# Designing a minibinder against NusG

The target is the transcription termination/antitermination protein NusG from Bacillota.

Target sequence: MSDAAKWYVVHTYSGYENKVASSIEKAVENRKLHDLITAVNIPVERVTEVKDGKTREIERKLFPGYVLVKMILTDESWYLVRNTRGCTGFVGPNSNKPLPLSDEEVLKMGVEKREIEINYQLGDSVRVIDGPLAGFIGVVDELEPEKNKVRVVVSMFGRETPVELELDQVETLGD

Starting binder: QLEISPAKYTLYYMALDSLERAMEEAGADSEAEYERIVREQIRAFKRAFPGYSRRELERIFRVALEEYLRRLARR

Predicted starting complex, target first:
């Protein structure tokens, strides 16, 4: 059995990433398992935004449905993660056999590096990925990254409605 | 790199899982839809993991698509 913690990828229902990460962190604290599960991370893109002449780095969820967990793989850590509400299994040859990230994969995926860039800007089309408006698509109308705020004009049944969201509640649709 | 055995990499299984979910959510049943979804997934992975080249991601998703289609044919 390995004594070194490694990164594993956990699959979740889309939109459950924060809840799964938070639930794992709470369970680790409640059960005092910090020696087994040492980090929980959600894959994010790094965003740098200039607002009012200030540069700010912001994190945004890039990859719905995945949570990264650094842990020593034991029956206890496995069951803690697998039984978390919203977790559908580990990424690997099958959902019950975790395959850890290789050293190359840790580097190339940037799992332990946090360079935050805003992947969206004024005028971009974005999707709401968290909160009561999750799933809606809108256009970025205003950015206040220093306040962790973005305003998105969402089209609901032909009516455009501006809504204020946190920066991590939206994602770009890409090209 | 990735050209020896994709099945040894967690990235491959992430690609396969993500592809299966996207195909099922879209109800994809044509080659044109398969190719569109694969392109979308490659773009998403490139944005999420910029340390991978587009060529590496294309190789992984090609193998993942082949496996997805083999599984579909067995159903």

All structures and outcomes here come from computation, not from experiment.

## Step 1

The binder's Thr10, in its first helix, touches target Val9, Val91 and Leu101 and hydrogen-bonds to the backbone of Leu99 and Pro100. Binder Arg21 bonds to target His11. Would aspartate in place of Thr10, with lysine in place of Arg21, improve the binder?

Probably not; it looks far worse, with no reliable binding arrangement. Aspartate may be a poor fit among nonpolar groups and near the target's acidic Glu105. The starting design remains the running best.

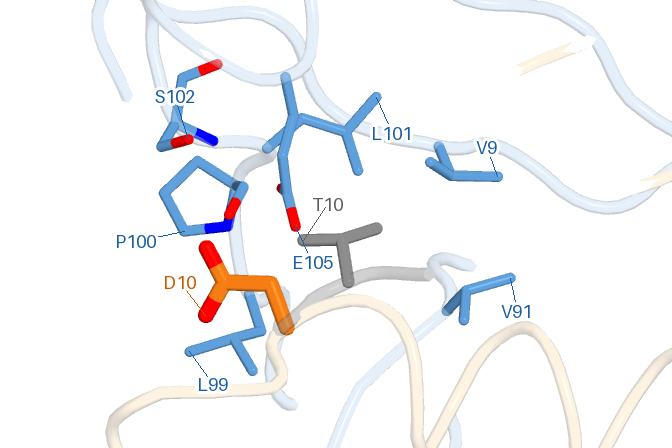
Aspartate in place of Thr10 (old side chain gray, new orange), with target Val91, Leu101 and Glu105 in blue. Each close-up shows one of several predicted models, with close polar atoms joined by dashes; some don't hold up in repeat predictions, and the text doesn't count them.

## Step 2

Binder Ala44 grazes target Phe63, and binder Phe49, in a loop, rests on target Met109. With glutamate in place of Ala44 and methionine in place of Phe49, how does binding compare with the running best?

It is predicted to be about the same, and neither substitution is kept. Glu44 finds no lasting partner, while Met49 reaches target Phe63 and Met109, apparently an adequate nonpolar replacement.

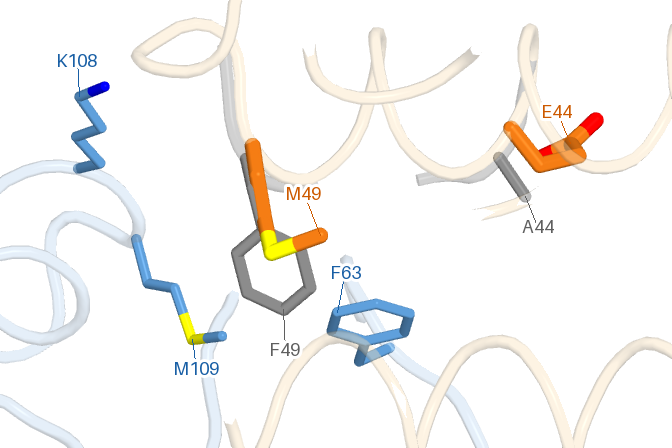
Glutamate and methionine in place of Ala44 and Phe49, with target Phe63 and Met109.

## Step 3

Binder Lys8 brushes target Leu99, and binder Ser18 hardly reaches target Phe63 and Tyr66. Does glutamine in place of Lys8, with isoleucine in place of Ser18, make a better binder?

Yes, by prediction, and this becomes the running best. The binder shifts, Gln8 hydrogen-bonds to target Glu104, and Ile18 nestles against both aromatic rings, which plausibly prefer it to a small polar serine. Either substitution could be responsible.

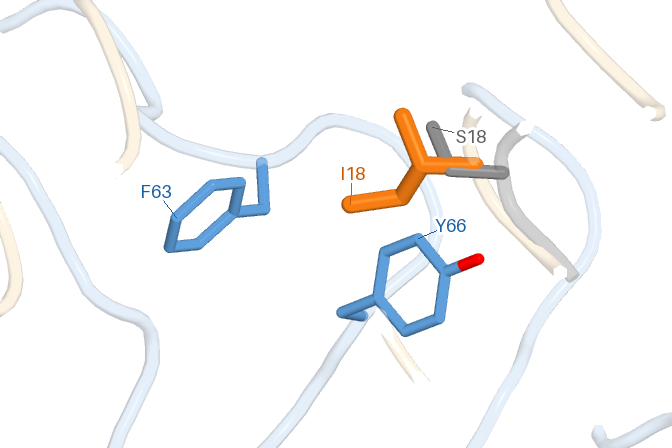
Isoleucine in place of Ser18, with target Phe63 and Tyr66.

## Step 4

Binder Leu11 meets target Glu105 through packing and a backbone hydrogen bond, and binder Asp17 bonds to target Tyr66. Do glutamine in place of Leu11 and asparagine in place of Asp17 give a better or a worse binder?

A worse one, in the model, so both are dropped. Gln11 keeps the old contacts, but Asn17 turns to target His11. Binder Ala7 and Gln8 also lose their hold on target Ser102 and Glu104, which may contribute.

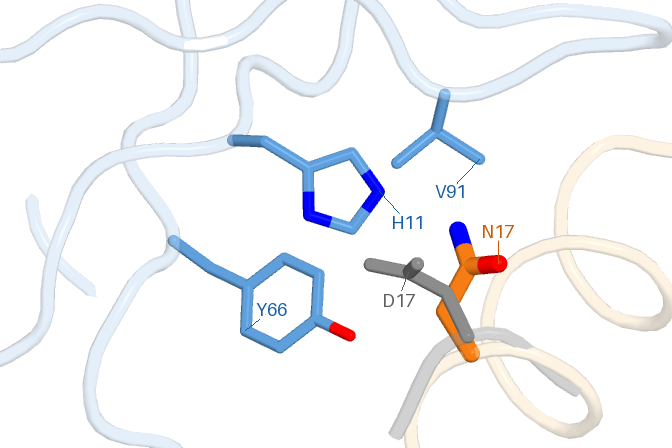
Asparagine in place of Asp17, with target His11 and Tyr66.

## Step 5

Binder Tyr13 lies against target Gly92, Pro93 and Leu99, while binder Ala44 skims target Leu62 and Phe63. What is the verdict on glycine in place of Tyr13 and leucine in place of Ala44?

Unfavorable: predicted binding is far weaker, and the running best stands. Leu44 gains contact with Phe63, but Gly13 leaves the target loop almost uncovered. Losing the broad ring is the likely cost, and glycine may also loosen the helix.

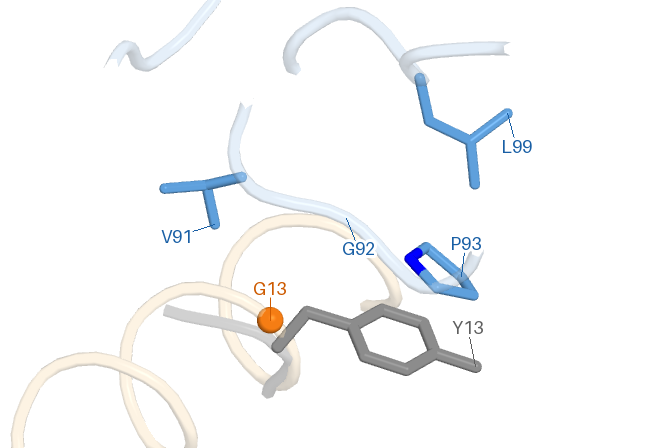
Glycine in place of Tyr13, with target Gly92, Pro93 and Leu99.

## Step 6

Binder Thr10 now sits against target Leu99, Pro100 and Leu101, and binder Ala48, in the second helix, touches only target Phe63. With serine in place of Thr10 and phenylalanine in place of Ala48, would the complex be more or less stable?

About equally stable, as computed, so neither is adopted here. Phe48 spreads across target Pro43, Leu62, Phe63, Leu68 and Met109, while Ser10 keeps only some of threonine's contacts. A gain and a loss may be cancelling.

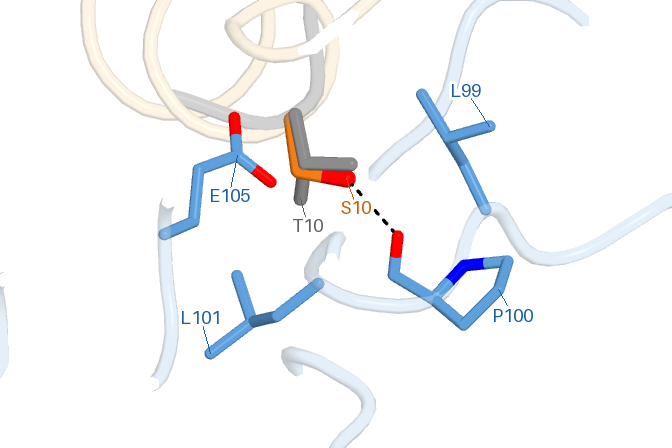
Serine in place of Thr10, with target Leu99, Pro100 and Leu101.

## Step 7

Binder Thr10 still bonds to the backbone of target Leu99 and Pro100, and binder Glu56, in the third helix, only just reaches target Lys108. Would aspartate in place of Thr10, with glutamine in place of Glu56, help?

Probably not; it looks far worse and is discarded. Again no trustworthy complex emerges. Aspartate is common to this step and step 1, suggesting that this snug site rejects a negative charge.

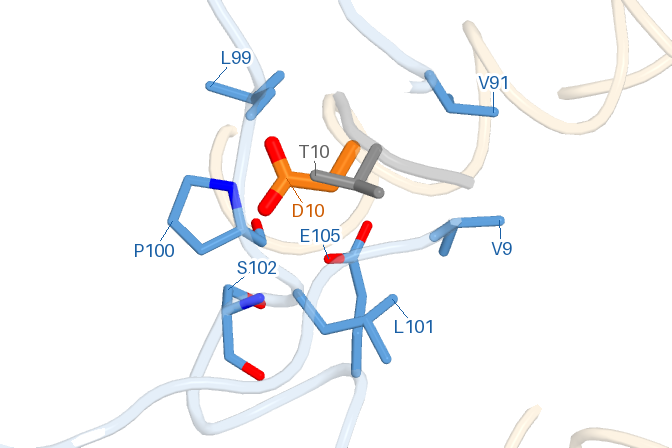
Aspartate in place of Thr10, with target Leu99, Pro100 and Glu105.

## Step 8

Binder Ile18 leans on target Phe63 and Tyr66, and binder Ala44 lies at the edge of target Leu62 and Phe63. How does the binder fare with methionine in place of Ile18 and glycine in place of Ala44?

It is expected to bind much as the running best does, which stays. Met18 covers the same rings, so nonpolar character may matter more than exact shape. Ala44 had little contact to lose.

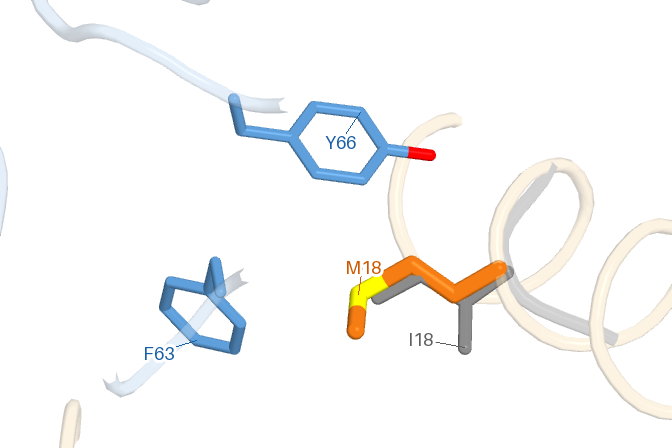
Methionine in place of Ile18, with target Phe63 and Tyr66.

## Step 9

Binder Ala48 contacts target Phe63, and binder Glu56 grazes target Lys108. Does proline in place of Ala48, with isoleucine in place of Glu56, make a better binder?

No, the prediction is for a worse one, and it is set aside. Neither new residue holds on to the target. Proline lacks the backbone hydrogen that a helix uses, so it may distort the stretch facing Phe63.

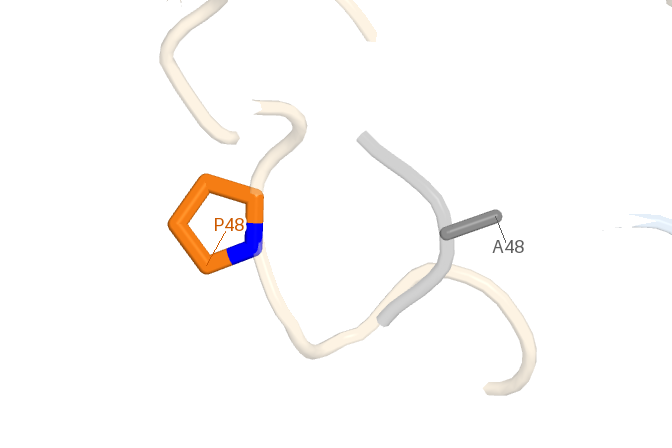
Proline in place of the binder's Ala48.

## Step 10

In the binder's loop, Gly51 hydrogen-bonds through its backbone to target Lys108. Neighboring Tyr52 bonds to target Glu104 and lies along Glu105 and Lys108. Would tyrosine in place of Gly51 and glutamine in place of Tyr52 turn out better or worse?

Worse, as modelled, so the loop stays unchanged. The binder shifts, Tyr51 reaches target Ile116, Pro145, Asn148 and Leu167, and Gln52 takes over the backbone bond to Lys108. These contacts apparently do not make up for losing glycine's flexibility or Tyr52's hold on the glutamates.

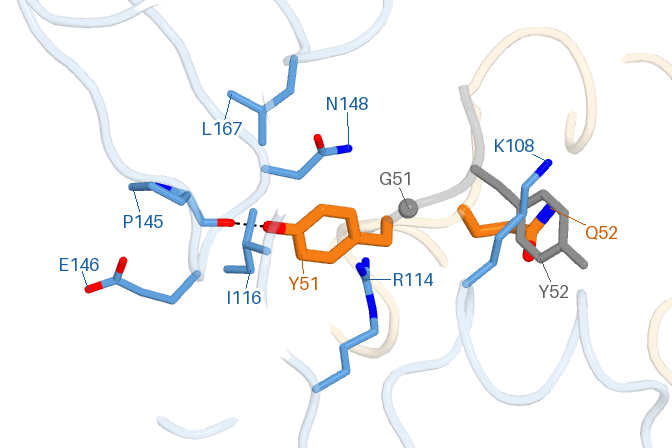
Tyrosine and glutamine in place of Gly51 and Tyr52, with target Lys108, Ile116 and Pro145.

## Step 11

Binder Asp17 bonds to target Tyr66. Binder Arg47 forms a salt bridge with target Glu45 but lies near the like-charged Arg60. What is the verdict on threonine in place of Asp17 and histidine in place of Arg47?

Indifferent: no real change is predicted, and neither is retained. Thr17 only brushes the target, while His47 hydrogen-bonds to Glu45. Relief from repulsion by Arg60 may offset the lost interactions.

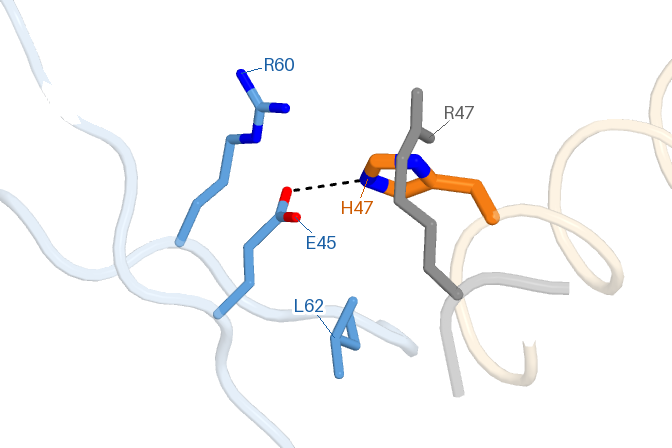
Histidine in place of Arg47, with target Glu45 and Arg60.

## Step 12

Binder Thr10 fits against target Leu99, Pro100 and Leu101, and binder Ala48 against target Phe63. With glycine in place of Thr10 and phenylalanine in place of Ala48, would the complex be more or less stable?

More stable, by prediction, making this the running best. Phe48 covers the same nonpolar patch as in step 6, and Gly10 keeps just a backbone bond to target Glu105. Only glycine versus serine separates the two variants, so position 10 matters. Removing its side chain may let the helix settle, as binder Asp17 gains contact with target Val91.

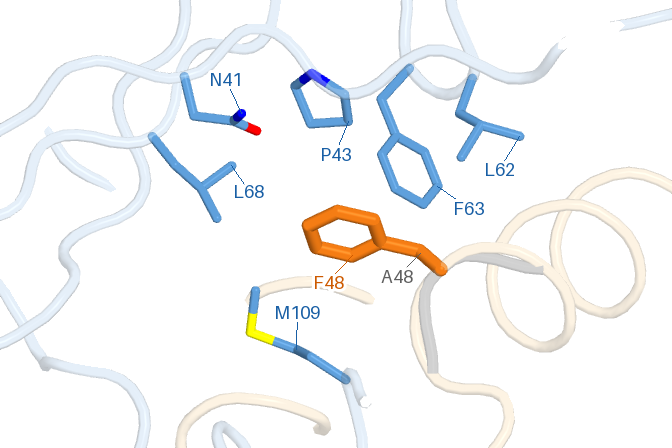
Phenylalanine in place of Ala48, with target Pro43, Leu62, Phe63, Leu68 and Met109.

## Step 13

Binder Asp17 bonds to target Tyr66 and touches Val91. Binder Arg21 rests on that tyrosine and bonds to the backbone of target Thr12 and Gly65. Would isoleucine in place of Asp17, with serine in place of Arg21, be an improvement?

Probably not; it looks far worse, and both are dropped. Ile17 retains only Val91, and Ser21 seems too short to reach the target. Losing both polar anchors at once is a likely cause.

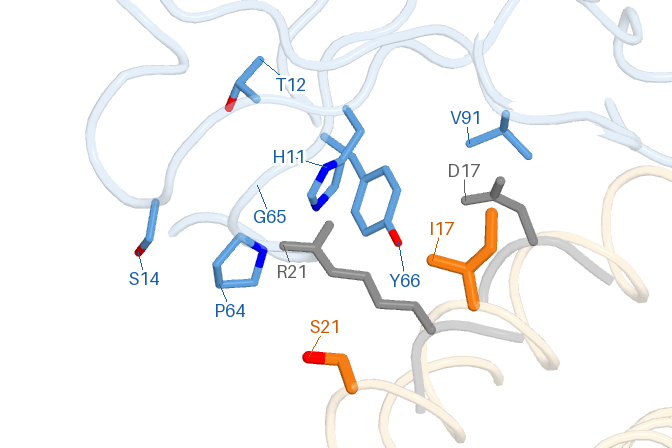
Isoleucine and serine in place of Asp17 and Arg21, with target Thr12, Gly65, Tyr66 and Val91.

## Step 14

Binder Tyr13 covers target Gly92, Pro93 and Leu99, and binder Phe49 touches target Leu101, Glu105 and Met109. How does binding compare with tryptophan in place of Tyr13 and tyrosine in place of Phe49?

It is predicted to be weaker than for the running best, which stands. Trp13 keeps the same partners, but Tyr49 loses Leu101, and binder Arg43 loses a salt bridge to target Glu45. The added hydroxyl may suit this nonpolar spot poorly, though tryptophan's bulk could also matter.

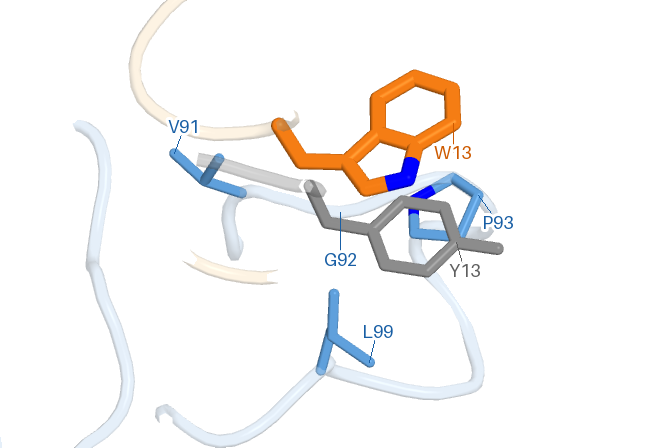
Tryptophan in place of Tyr13, with target Gly92, Pro93 and Leu99.

## Step 15

Binder Leu11 contacts target Glu105, and binder Arg21 reaches target Thr12, Gly65 and Tyr66. Does isoleucine in place of Leu11, with histidine in place of Arg21, make a better binder?

Yes, the model says it does, and both are kept. Ile11 preserves leucine's contacts, while His21 sits against target His11 and hydrogen-bonds to it and to Tyr66. The compact polar ring may fit well here, although its effect cannot be separated from isoleucine's.

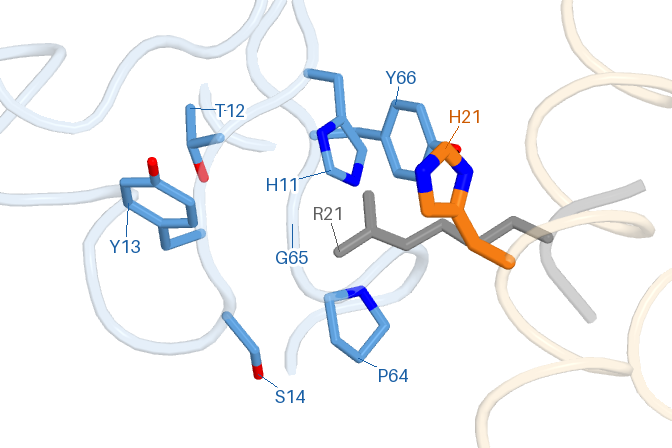
Histidine in place of Arg21, with target His11 and Tyr66.

## What the predictions favor

The best design overall, predicted to bind far better than the start, carries Gln8, Gly10, Ile11, Ile18, His21 and Phe48.

Final binder: QLEISPAQYGIYYMALDILEHAMEEAGADSEAEYERIVREQIRAFKRFFPGYSRRELERIFRVALEEYLRRLARR

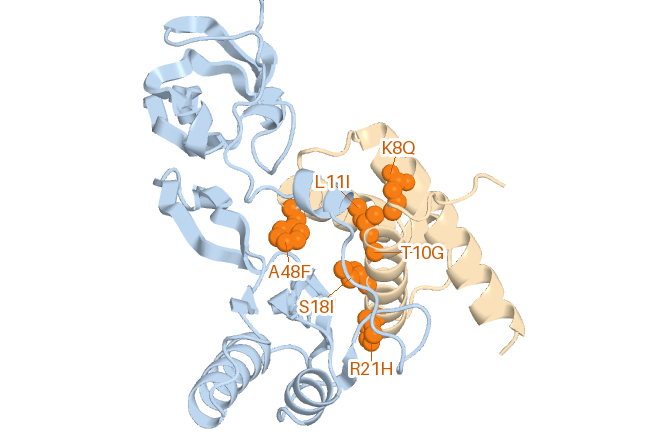
The final complex, with the target pale blue, the binder pale orange and the changed side chains as orange spheres.

The predictions favor nonpolar cover around target Phe63 and Met109: isoleucine or methionine at binder position 18, phenylalanine at 48 when paired with glycine at 10, and phenylalanine or methionine at 49. Binder Tyr13 suits the target loop around Pro93. Polar anchors complete the interface, with binder Asp17 and His21 at target Tyr66 and His11, binder Arg43 and Arg47 at target Glu45, and the binder's Gly51 and Tyr52 at target Lys108.

Since substitutions came in pairs, the warnings are inferences. In the binder, the predictions argue against aspartate at 10, glycine at 13, proline at 48, replacing the Gly51 and Tyr52 pair, and giving up the hydrogen bonds at 17 and 21 together.